Designing an antibody Fv against a KTSC domain-containing protein

The target is a KTSC domain-containing protein from an Acidobacteriota bacterium.

Target sequence: MPRAKKRTNRQRVKSSVIATVGYDAGDRRLEVAFHNGRVYAYLDVPASVYEKLVTAESVGKVFNEEVRPHYKAELVEDAVRV

Starting Fv, numbered sequentially along each chain: VH: DVQLQESGPSLVKPSQTLSLTCSVTGDSITSEAWSWIRKFPGNRLEYMGFVSYDGYTFYNPSLKSRISITRDTSKNQYYLDLNSVTTEDTATYYCANTNKGYWGQGTLVTVSA VL: DIVLTQSPATLSVTPGNSVSLSCRASQSVSRGLHWYQQKSHESPRLLIKYISTRASGIPSRFSGSGSGTDFTLSINSVETEDFGMYFCQQPSEIFDTFGGGTKLEIK

In silico complex, binder last:
Amino acid sequence: MPRAKKRTNRQRVKSSVIATVGYDAGDRRLEVAFHNGRVYAYLDVPASVYEKLVTAESVGKVFNEEVRPHYKAELVEDAVRV
Amino acid sequence: DVQLQESGPSLVKPSQTLSLTCSVTGDSITSEAWSWIRKFPGNRLEYMGFVSYDGYTFYNPSLKSRISITRDTSKNQYYLDLNSVTTEDTATYYCANTNKGYWGQGTLVTVSA
Amino acid sequence: DIVLTQSPATLSVTPGNSVSLSCRASQSVSRGLHWYQQKSHESPRLLIKYISTRASGIPSRFSGSGSGTDFTLSINSVETEDFGMYFCQQPSEIFDTFGGGTKLEIK
């Protein structure tokens, strides 16, 4: 069952592409918010990968090498009722 | 209601800079990311880039040396500059917020000598 | 790089009949696939978001389905105001990818 509306606390990172990153250790769910306002959730991500990401000199490089190719992703749906 | 309206020249000569304005009403441009998209003859759509609520920009790599997207928050407008145009840049240009599904009506720009 | 291929390019239908429009992705998408309608000289109009969710104000005769690489927009009992262009869109992290469109025209 997709978690289209789950909110994870996210922190700002220094990146030209990624705005904020958050992690829910209980669900092993990494959320990445991009500067265009889109949020993707990456599933079954170990806490060690999250720690590597948020402590990196280049968050974007670690994301592209350690996260994007290895974990299933889902677009987090907008909760706004129109 | 959020509305987007493109404005600018309909004819540009090769090697010149194509400059367009998007006027946004019904929302502040500092609250969203705002994009430029173009539709070529034959209906192919190309995502050109965005400017975000916090001023970050991203450009399609196919255009990166020629494209600039800027904004003026006091006028609630954002802009497209595309340098060194050729006839292959002839297209209908749209401003858009595709996170929310907002699009302008589009403006046809013809690049011709 | 995801490529979206729409078929057929043109679909002729008599009002009252039902149709299905196809959008196929070159690789599995991350749950984001949207459908737009565009009539001549008009703004694109969002019909379906997230594969199957109708946008506000969209008649129930429009529905979306699919998963993985194969997606369908269905129009039950086409009305005369439905003729025009339909295209699919996939929002990636920072790009949008668009299908080539299907023209729905009167038979």
């Amino acid at each position: 069952m997709p978690r289209a509306k789950k909110r994870t606390n996210r922190q700002r990172v220094k990146s030209s592409v990624i705005a904020t990153v958050g992690y829910d250790a209980g669900d092993r769910r990494l959320e990445v918010a991009f500067h265009n306002g889109r949020v993707y959730a990456y599933l079954d991500v170990p806490a060690s990968v999250y720690e590597k990401l948020v402590t990196a000199e280049s968050v974007g490089k670690v994301f592209n090498e350690e996260v994007r190719p290895h974990y299933k992703a889902e677009l987090v749906e907008d909760a706004v009722r129109v | 209601d959020v509305q987007l309206q493109e404005s600018g020249p309909s004819l540009v000569k090769p090697s010149q800079t194509l400059s367009l304005t998007c006027s946004v009403t019904g929302d502040s441009i500092t609250s969203e990311a705002w994009s430029w998209i173009r539709k070529f003859p034959g209906n192919r759509l190309e995502y050109m880039g965005f400017v975000s609520y916090d001023g970050y920009t991203f450009y399609n790599p196919s255009l990166k040396s020629r494209i600039s997207i800027t904004r003026d928050t006091s006028k609630n407008q954002y802009y497209l500059d595309l340098n060194s145009v050729t006839t292959e840049d002839t297209a209908t240009y749209y401003c858009a917020n595709t996170n929310k599904g907002y699009w302008g009506q589009g403006t046809l720009v013809t690049v011709s000598a | 790089d995801i490529v979206l291929t729409q078929s057929p390019a043109t679909l002729s239908v008599t009002p009252g009949n039902s149709v299905s429009l196809s959008c196929r992705a070159s690789q599995s998408v991350s749950r984001g696939l949207h459908w737009y309608q565009q009539k001549s000289h008009e703004s694109p109009r969002l019909l379906i978001k997230y594969i199957s969710t109708r946008a506000s104000g969209i008649p129930s005769r429009f529905s979306g389905s699919g998963s993985g690489t194969d997606f369908t927009l269905s129009i039950n009992s086409v009305e005369t105001e439905d003729f025009g262009m339909y295209f699919c869109q996939q929002p990636s992290e920072i790009f949008d990818t668009f299908g080539g469109g299907t023209k729905l025209e009167i038979k």

All structures and effects described here are computed predictions, not experimental measurements.

Round 1 makes the light-chain changes Y50N + S92W + E93I + D96W, and predicted affinity falls sharply. No reliable pose emerges. In the starting design, light-chain E93 and D96 form salt bridges with target R68 and R38, the backbone of light-chain S92 hydrogen-bonds to target R38, and light-chain Y50 rests on target L75 and E77. Replacing the acids with hydrophobic groups plausibly deprives the arginines of partners, though no single change can be blamed.

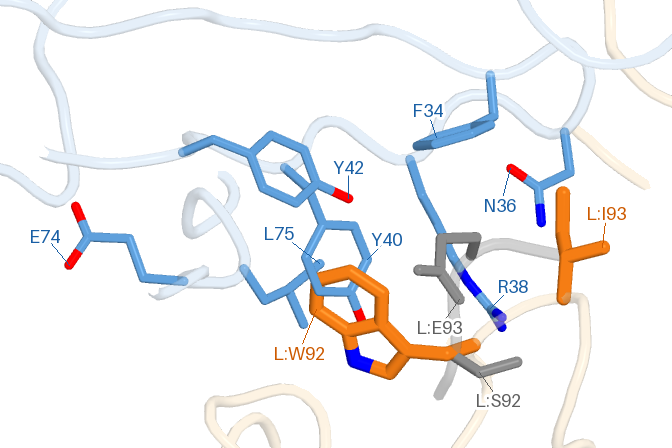
Light-chain E93I and S92W overlaid on the earlier pose near target F34, R38 and Y40, with old side chains gray, new ones orange and target residues blue. Throughout, dashed lines are the polar contacts of just the one model drawn; the discussion ignores those that don't recur across predictions.

Round 2 returns to the starting design with heavy-chain A33Y + S52K, a pair strongly disfavored by the calculation. The original small residues, in CDR-H1 and CDR-H2, fit against target N36 and H35 respectively. The variant cannot be placed with confidence, and one reading is that this target loop leaves too little room for the larger side chains.

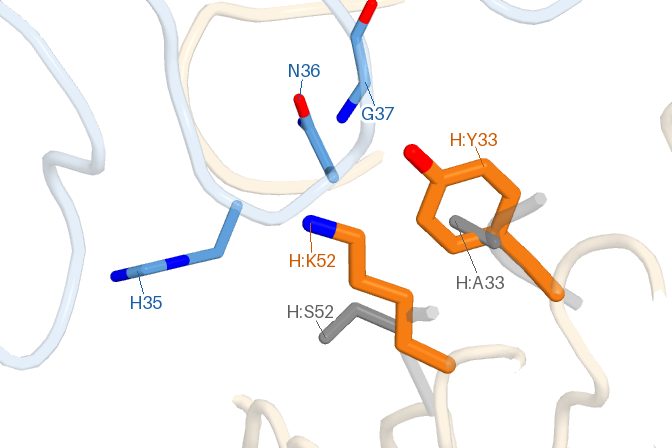
Heavy-chain A33Y and S52K beside target H35, N36 and G37.

With light-chain S56R in round 3, predicted binding is essentially unchanged. Neither serine nor arginine keeps a steady contact with the target from this CDR-L2 position, so the added charge seems to have nothing to act on. The change is not kept.

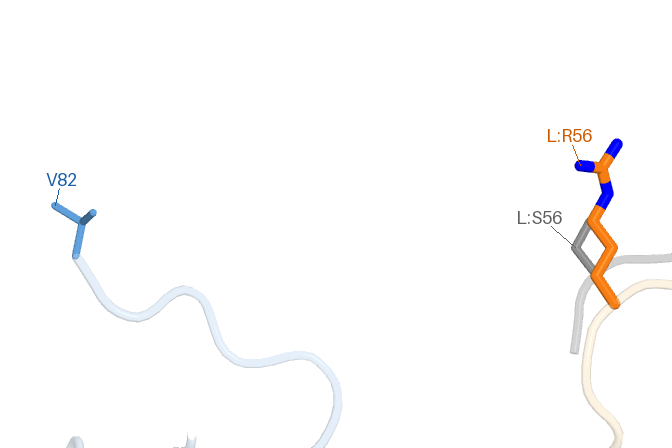
Light-chain S56R, shown with target V82.

Round 4 combines heavy-chain A33V + F50Y + Y56R with light-chain S30N and scores about level with the starting design. Heavy-chain V33 and Y50 preserve their predecessors' contacts with the target H35–N36 loop, while heavy-chain R56 keeps target H35 but gives up S16. Light-chain N30 adds packing on target K72 and hydrogen bonds to the backbone of target A73 and L75. Among other shifts, heavy-chain D54 loses its hydrogen bond to target H35. Gains and losses may cancel, and the set is dropped.

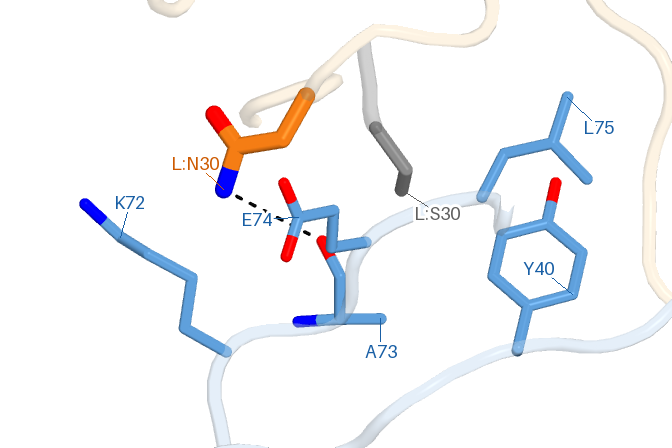
Light-chain S30N beside target K72, A73, E74 and L75.

In round 5, heavy-chain Y56E reduces predicted binding. The CDR-H2 tyrosine lies against target S16 and H35, whereas glutamate only grazes H35. Heavy-chain S52 and D54 also lose their contacts with that histidine, although heavy-chain F58 gains one. A shorter, acidic side chain appears to be a poor substitute for the ring's broad packing surface. The tyrosine stays.

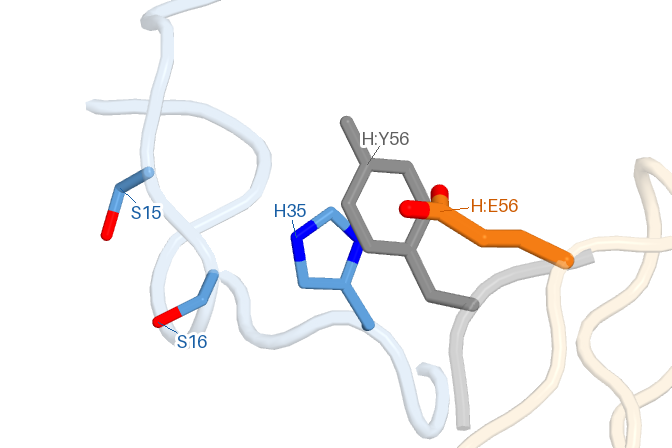
Heavy-chain Y56E near target S15, S16 and H35.

Round 6 joins heavy-chain F50L to light-chain G32S + P91Y + E93Y. The predicted effect is strongly negative, and the model finds no dependable pose. Before the changes, heavy-chain F50 covers target H35 and N36, and light-chain G32 just brushes target L75. Light-chain P91 lies against target R38 and hydrogen-bonds through its backbone to target Y40. Losing the proline may reshape CDR-L3, and light-chain Y93 cannot form the salt bridge to target R68, but these effects cannot be separated.

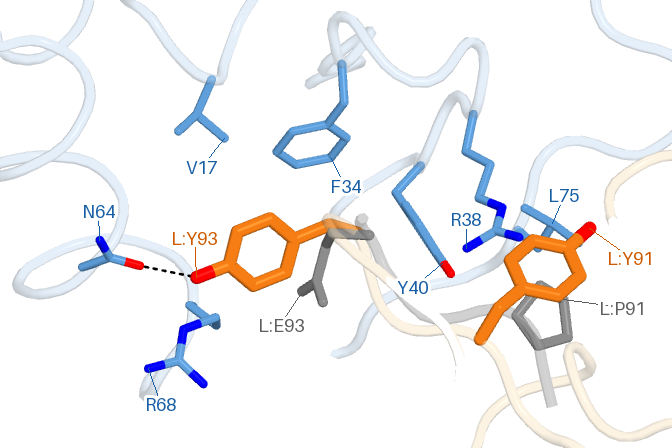
Light-chain E93Y and P91Y with target F34, R38, Y40 and R68.

Heavy-chain D54H + K100N, in round 7, scores far below the starting design. Heavy-chain D54 had hydrogen-bonded to target H35, while heavy-chain K100 in CDR-H3 had no lasting contact. A histidine might sit awkwardly beside the target's own histidine, but the variant has no trustworthy pose and the contacts do not settle the cause.

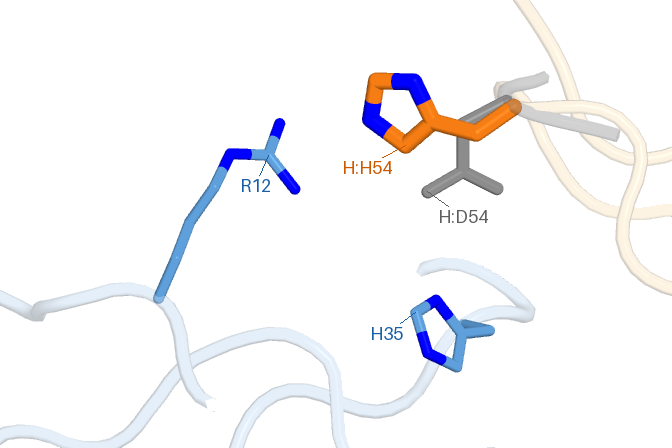
Heavy-chain D54H overlaid on the earlier pose near target R12 and H35.

Round 8 introduces heavy-chain A33D + Y53K, and predicted affinity falls steeply, again without a credible pose. Heavy-chain A33 had packed against target N36, and heavy-chain Y53 had only skimmed target H35. Aspartate puts a charge where a methyl group fitted, which could be costly if it is buried without a partner. The lysine may also contribute.

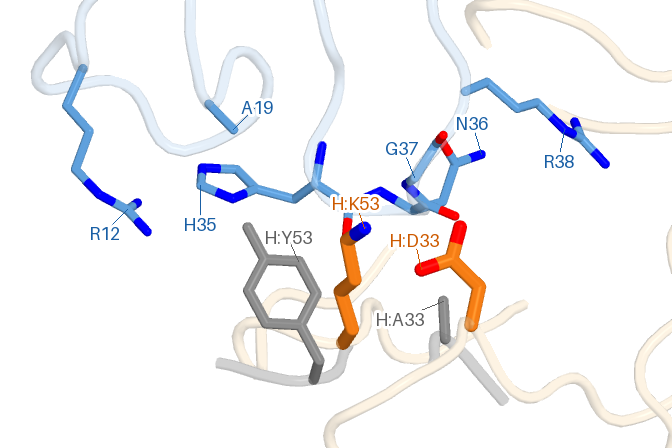
Heavy-chain Y53K and A33D overlaid on the earlier pose near target H35, N36 and R38.

In round 9, light-chain I94L improves predicted binding. Both isomers pack against target V17 and F34 from CDR-L3, so the partners stay the same. Leucine branches one carbon farther from the backbone and may fit this hydrophobic patch more comfortably. A salt bridge also appears between light-chain D1 and target R68. This variant becomes the best design so far.

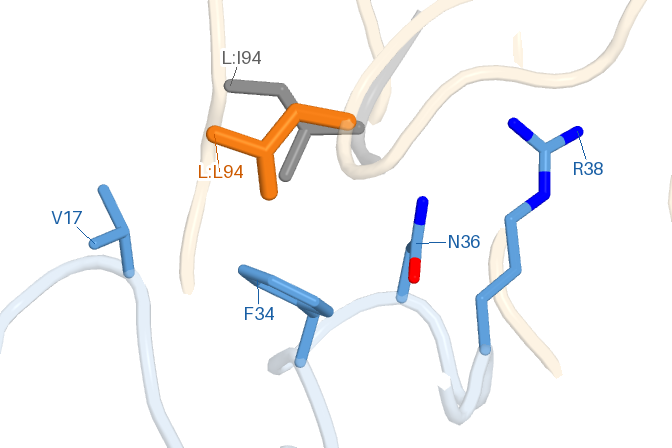
Light-chain I94L beside target V17 and F34.

Round 10 adds heavy-chain F50Y + K100R and light-chain V29I + S92G, and predicted affinity rises. Heavy-chain Y50 keeps target N36 but no longer packs on H35. Light-chain G92 retains the backbone hydrogen bond to target R38, which needs no side chain, and the other changed positions have no steady contact before or after. Light-chain P91 gains packing on target L75, while light-chain S30 and F95 loosen from target E74 and R38 respectively. These shifts do not clearly explain the gain, and all four changes are carried forward together.

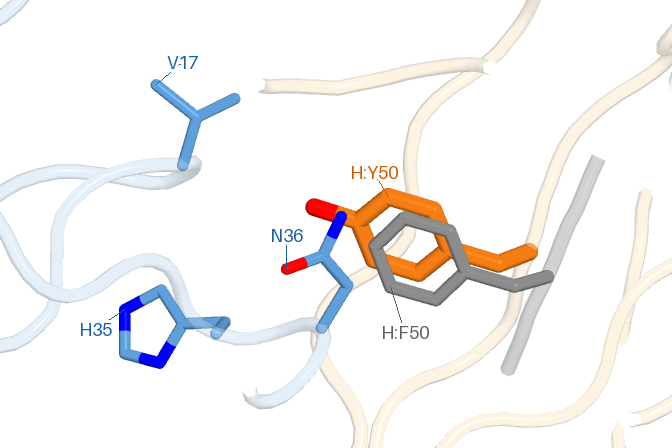
Heavy-chain F50Y near target V17, H35 and N36.

Heavy-chain D54S, in round 11, leaves predicted binding about the same. The aspartate's hydrogen bond to target H35 gives way to a glancing contact from serine. That bond therefore seems to contribute little, and its loss alone is an unlikely explanation for round 7. The aspartate is retained.

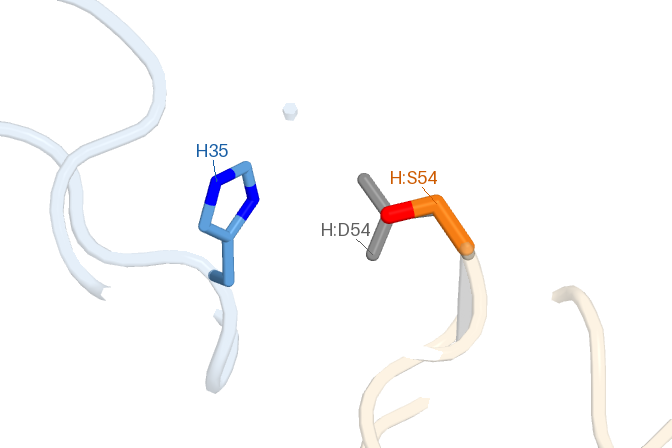
Heavy-chain D54S beside target H35.

Round 12 makes light-chain S30A + F95K, which is favored by the calculation. Both positions are marginal before and after: light-chain residue 30, in CDR-L1, brushes target E74, and light-chain residue 95, in CDR-L3, brushes target R38. Light-chain Y50 and P91 actually lose packing on target E77 and L75 respectively, so the contacts offer no explanation. Both changes enter the best design so far.

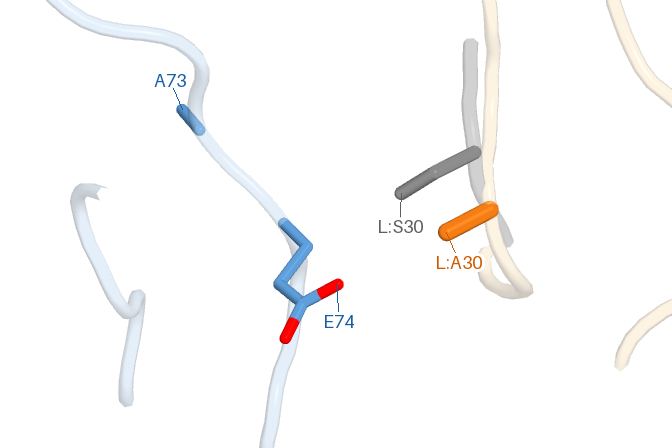
Light-chain S30A near target A73 and E74.

Round 13 applies heavy-chain Y56E to this updated design, and the predicted effect is strongly negative. The tyrosine's packing on target S16 and H35 is given up, and this time no convincing pose is found. With round 5, the same single change is disfavored in two backgrounds, which supports a real role for the side chain's packing, a penalty for negative charge here, or both.

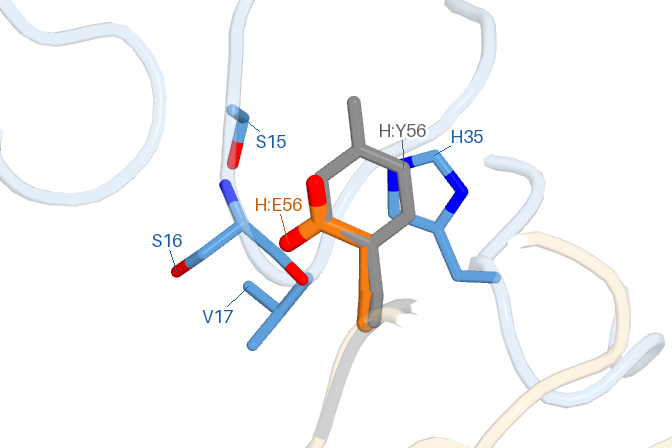
Heavy-chain Y56E overlaid on the earlier pose near target S16, V17 and H35.

In round 14, heavy-chain F58Y has no appreciable predicted effect. The CDR-H2 phenylalanine makes no steady contact, and tyrosine only just reaches target V17. A hydroxyl presumably has little to offer a valine side chain, and the change is set aside.

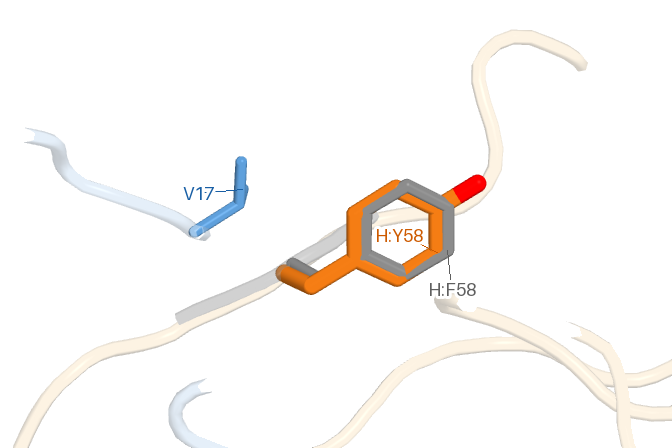
Heavy-chain F58Y near target V17.

Round 15 combines heavy-chain Y50V + S52R + N99Y with light-chain D96F. Predicted binding is greatly reduced, and the pose becomes uncertain. Heavy-chain N99, in CDR-H3, had hydrogen-bonded to target R38 and the backbone of N36 while packing on target D78 and A79. Light-chain D96 had supplied the salt bridge to target R38, so that arginine is challenged from both chains. Heavy-chain Y50 and S52 had packed on target N36 and H35, and their replacements differ greatly in size. Any of these changes could be responsible.

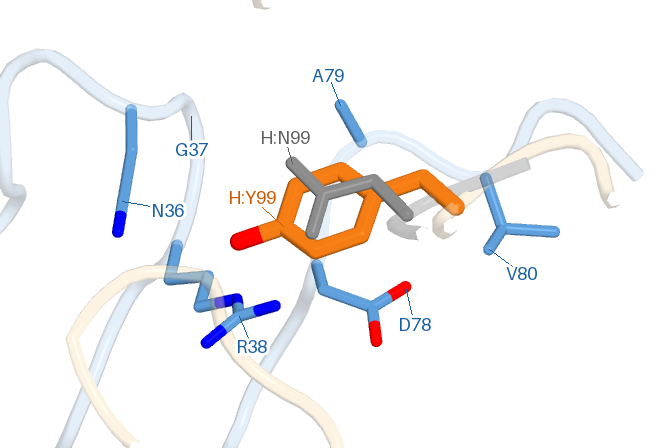
Heavy-chain N99Y overlaid on the earlier pose near target N36, R38, D78 and A79.

Round 16, heavy-chain E32L + A33M + Y56S with light-chain L94F, scores far below the best design so far. Light-chain F94 keeps target V17 and F34 and reaches F63 and R68 as well, and heavy-chain M33 still meets target N36. However, heavy-chain L32 trades a salt bridge with target R81 for simple packing, and heavy-chain S56 scarcely reaches target S16 and H35. These losses may outweigh the new contacts, or the larger side chains may strain the fit.

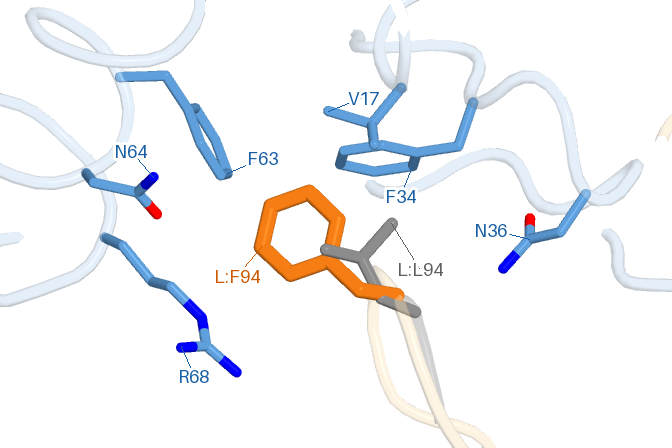
Light-chain L94F with target V17, F34, F63 and R68.

Round 17 makes heavy-chain Y50F + D54G + R100K and light-chain L94V, and predicted affinity falls by a wide margin. The modelled Fv shifts on the target. Heavy-chain residue 50 moves from target N36 to L43 and K72, and light-chain residue 94 leaves target V17 and F34 for a backbone hydrogen bond to K72. Heavy-chain residue 54 drifts from the edge of target H35 toward D44. Heavy-chain K100 no longer holds a like charge near target R81, but any relief does not compensate. Valine may be too short to anchor the hydrophobic patch, although it is not tested alone.

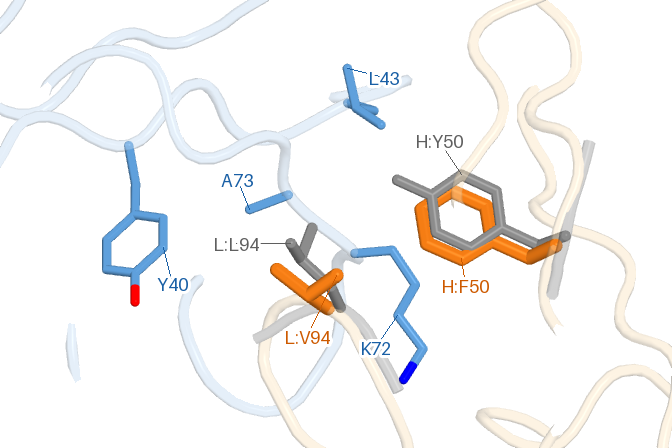
Light-chain L94V and heavy-chain Y50F near target Y40, L43, K72 and A73, with the previous binder overlaid on the new pose.

The best design overall is the one from round 12, which has a confidently predicted interface and scores far above the start. It carries heavy-chain F50Y + K100R and light-chain V29I + S30A + S92G + I94L + F95K.

Final Fv: VH: DVQLQESGPSLVKPSQTLSLTCSVTGDSITSEAWSWIRKFPGNRLEYMGYVSYDGYTFYNPSLKSRISITRDTSKNQYYLDLNSVTTEDTATYYCANTNRGYWGQGTLVTVSA VL: DIVLTQSPATLSVTPGNSVSLSCRASQSIARGLHWYQQKSHESPRLLIKYISTRASGIPSRFSGSGSGTDFTLSINSVETEDFGMYFCQQPGELKDTFGGGTKLEIK

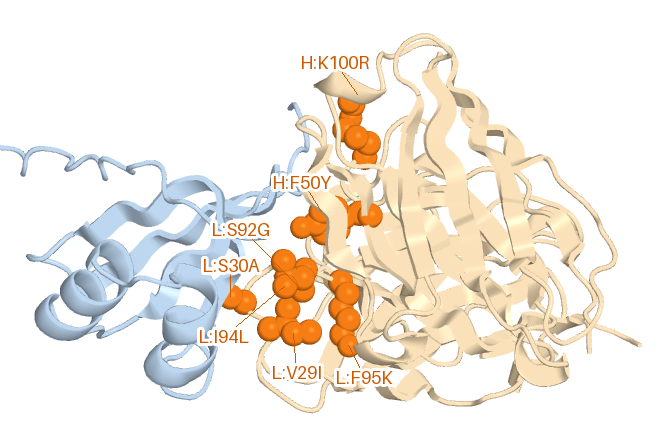
The final complex, with the target pale blue, the binder pale orange and side chains that differ from the start as orange spheres.

The predictions favor a binder that meets this target's arginines with acidic and polar groups. Light-chain D96 and heavy-chain T98 and N99 surround target R38, light-chain E93 pairs with target R68, and heavy-chain E32 pairs with target R81. Light-chain P91 and G92 add backbone hydrogen bonds to target Y40 and R38. Replacing these acids with hydrophobic residues is consistently disfavored, though only ever in combination with other changes.

The target V17–F34 patch is best served by leucine at light-chain 94, the only change favored on its own. Around target S16, H35 and N36, the predictions favor tyrosine at heavy-chain 56, an aromatic ring at heavy-chain 50 and small residues at heavy-chain 33 and 52. Single changes at heavy-chain 54 and 58 and light-chain 56 can be nearly neutral. The clearest thing to avoid is glutamate at heavy-chain 56, followed, on the evidence of combined changes, by bulky or charged residues at heavy-chain 33 and 52 and large aromatics in the middle of CDR-L3.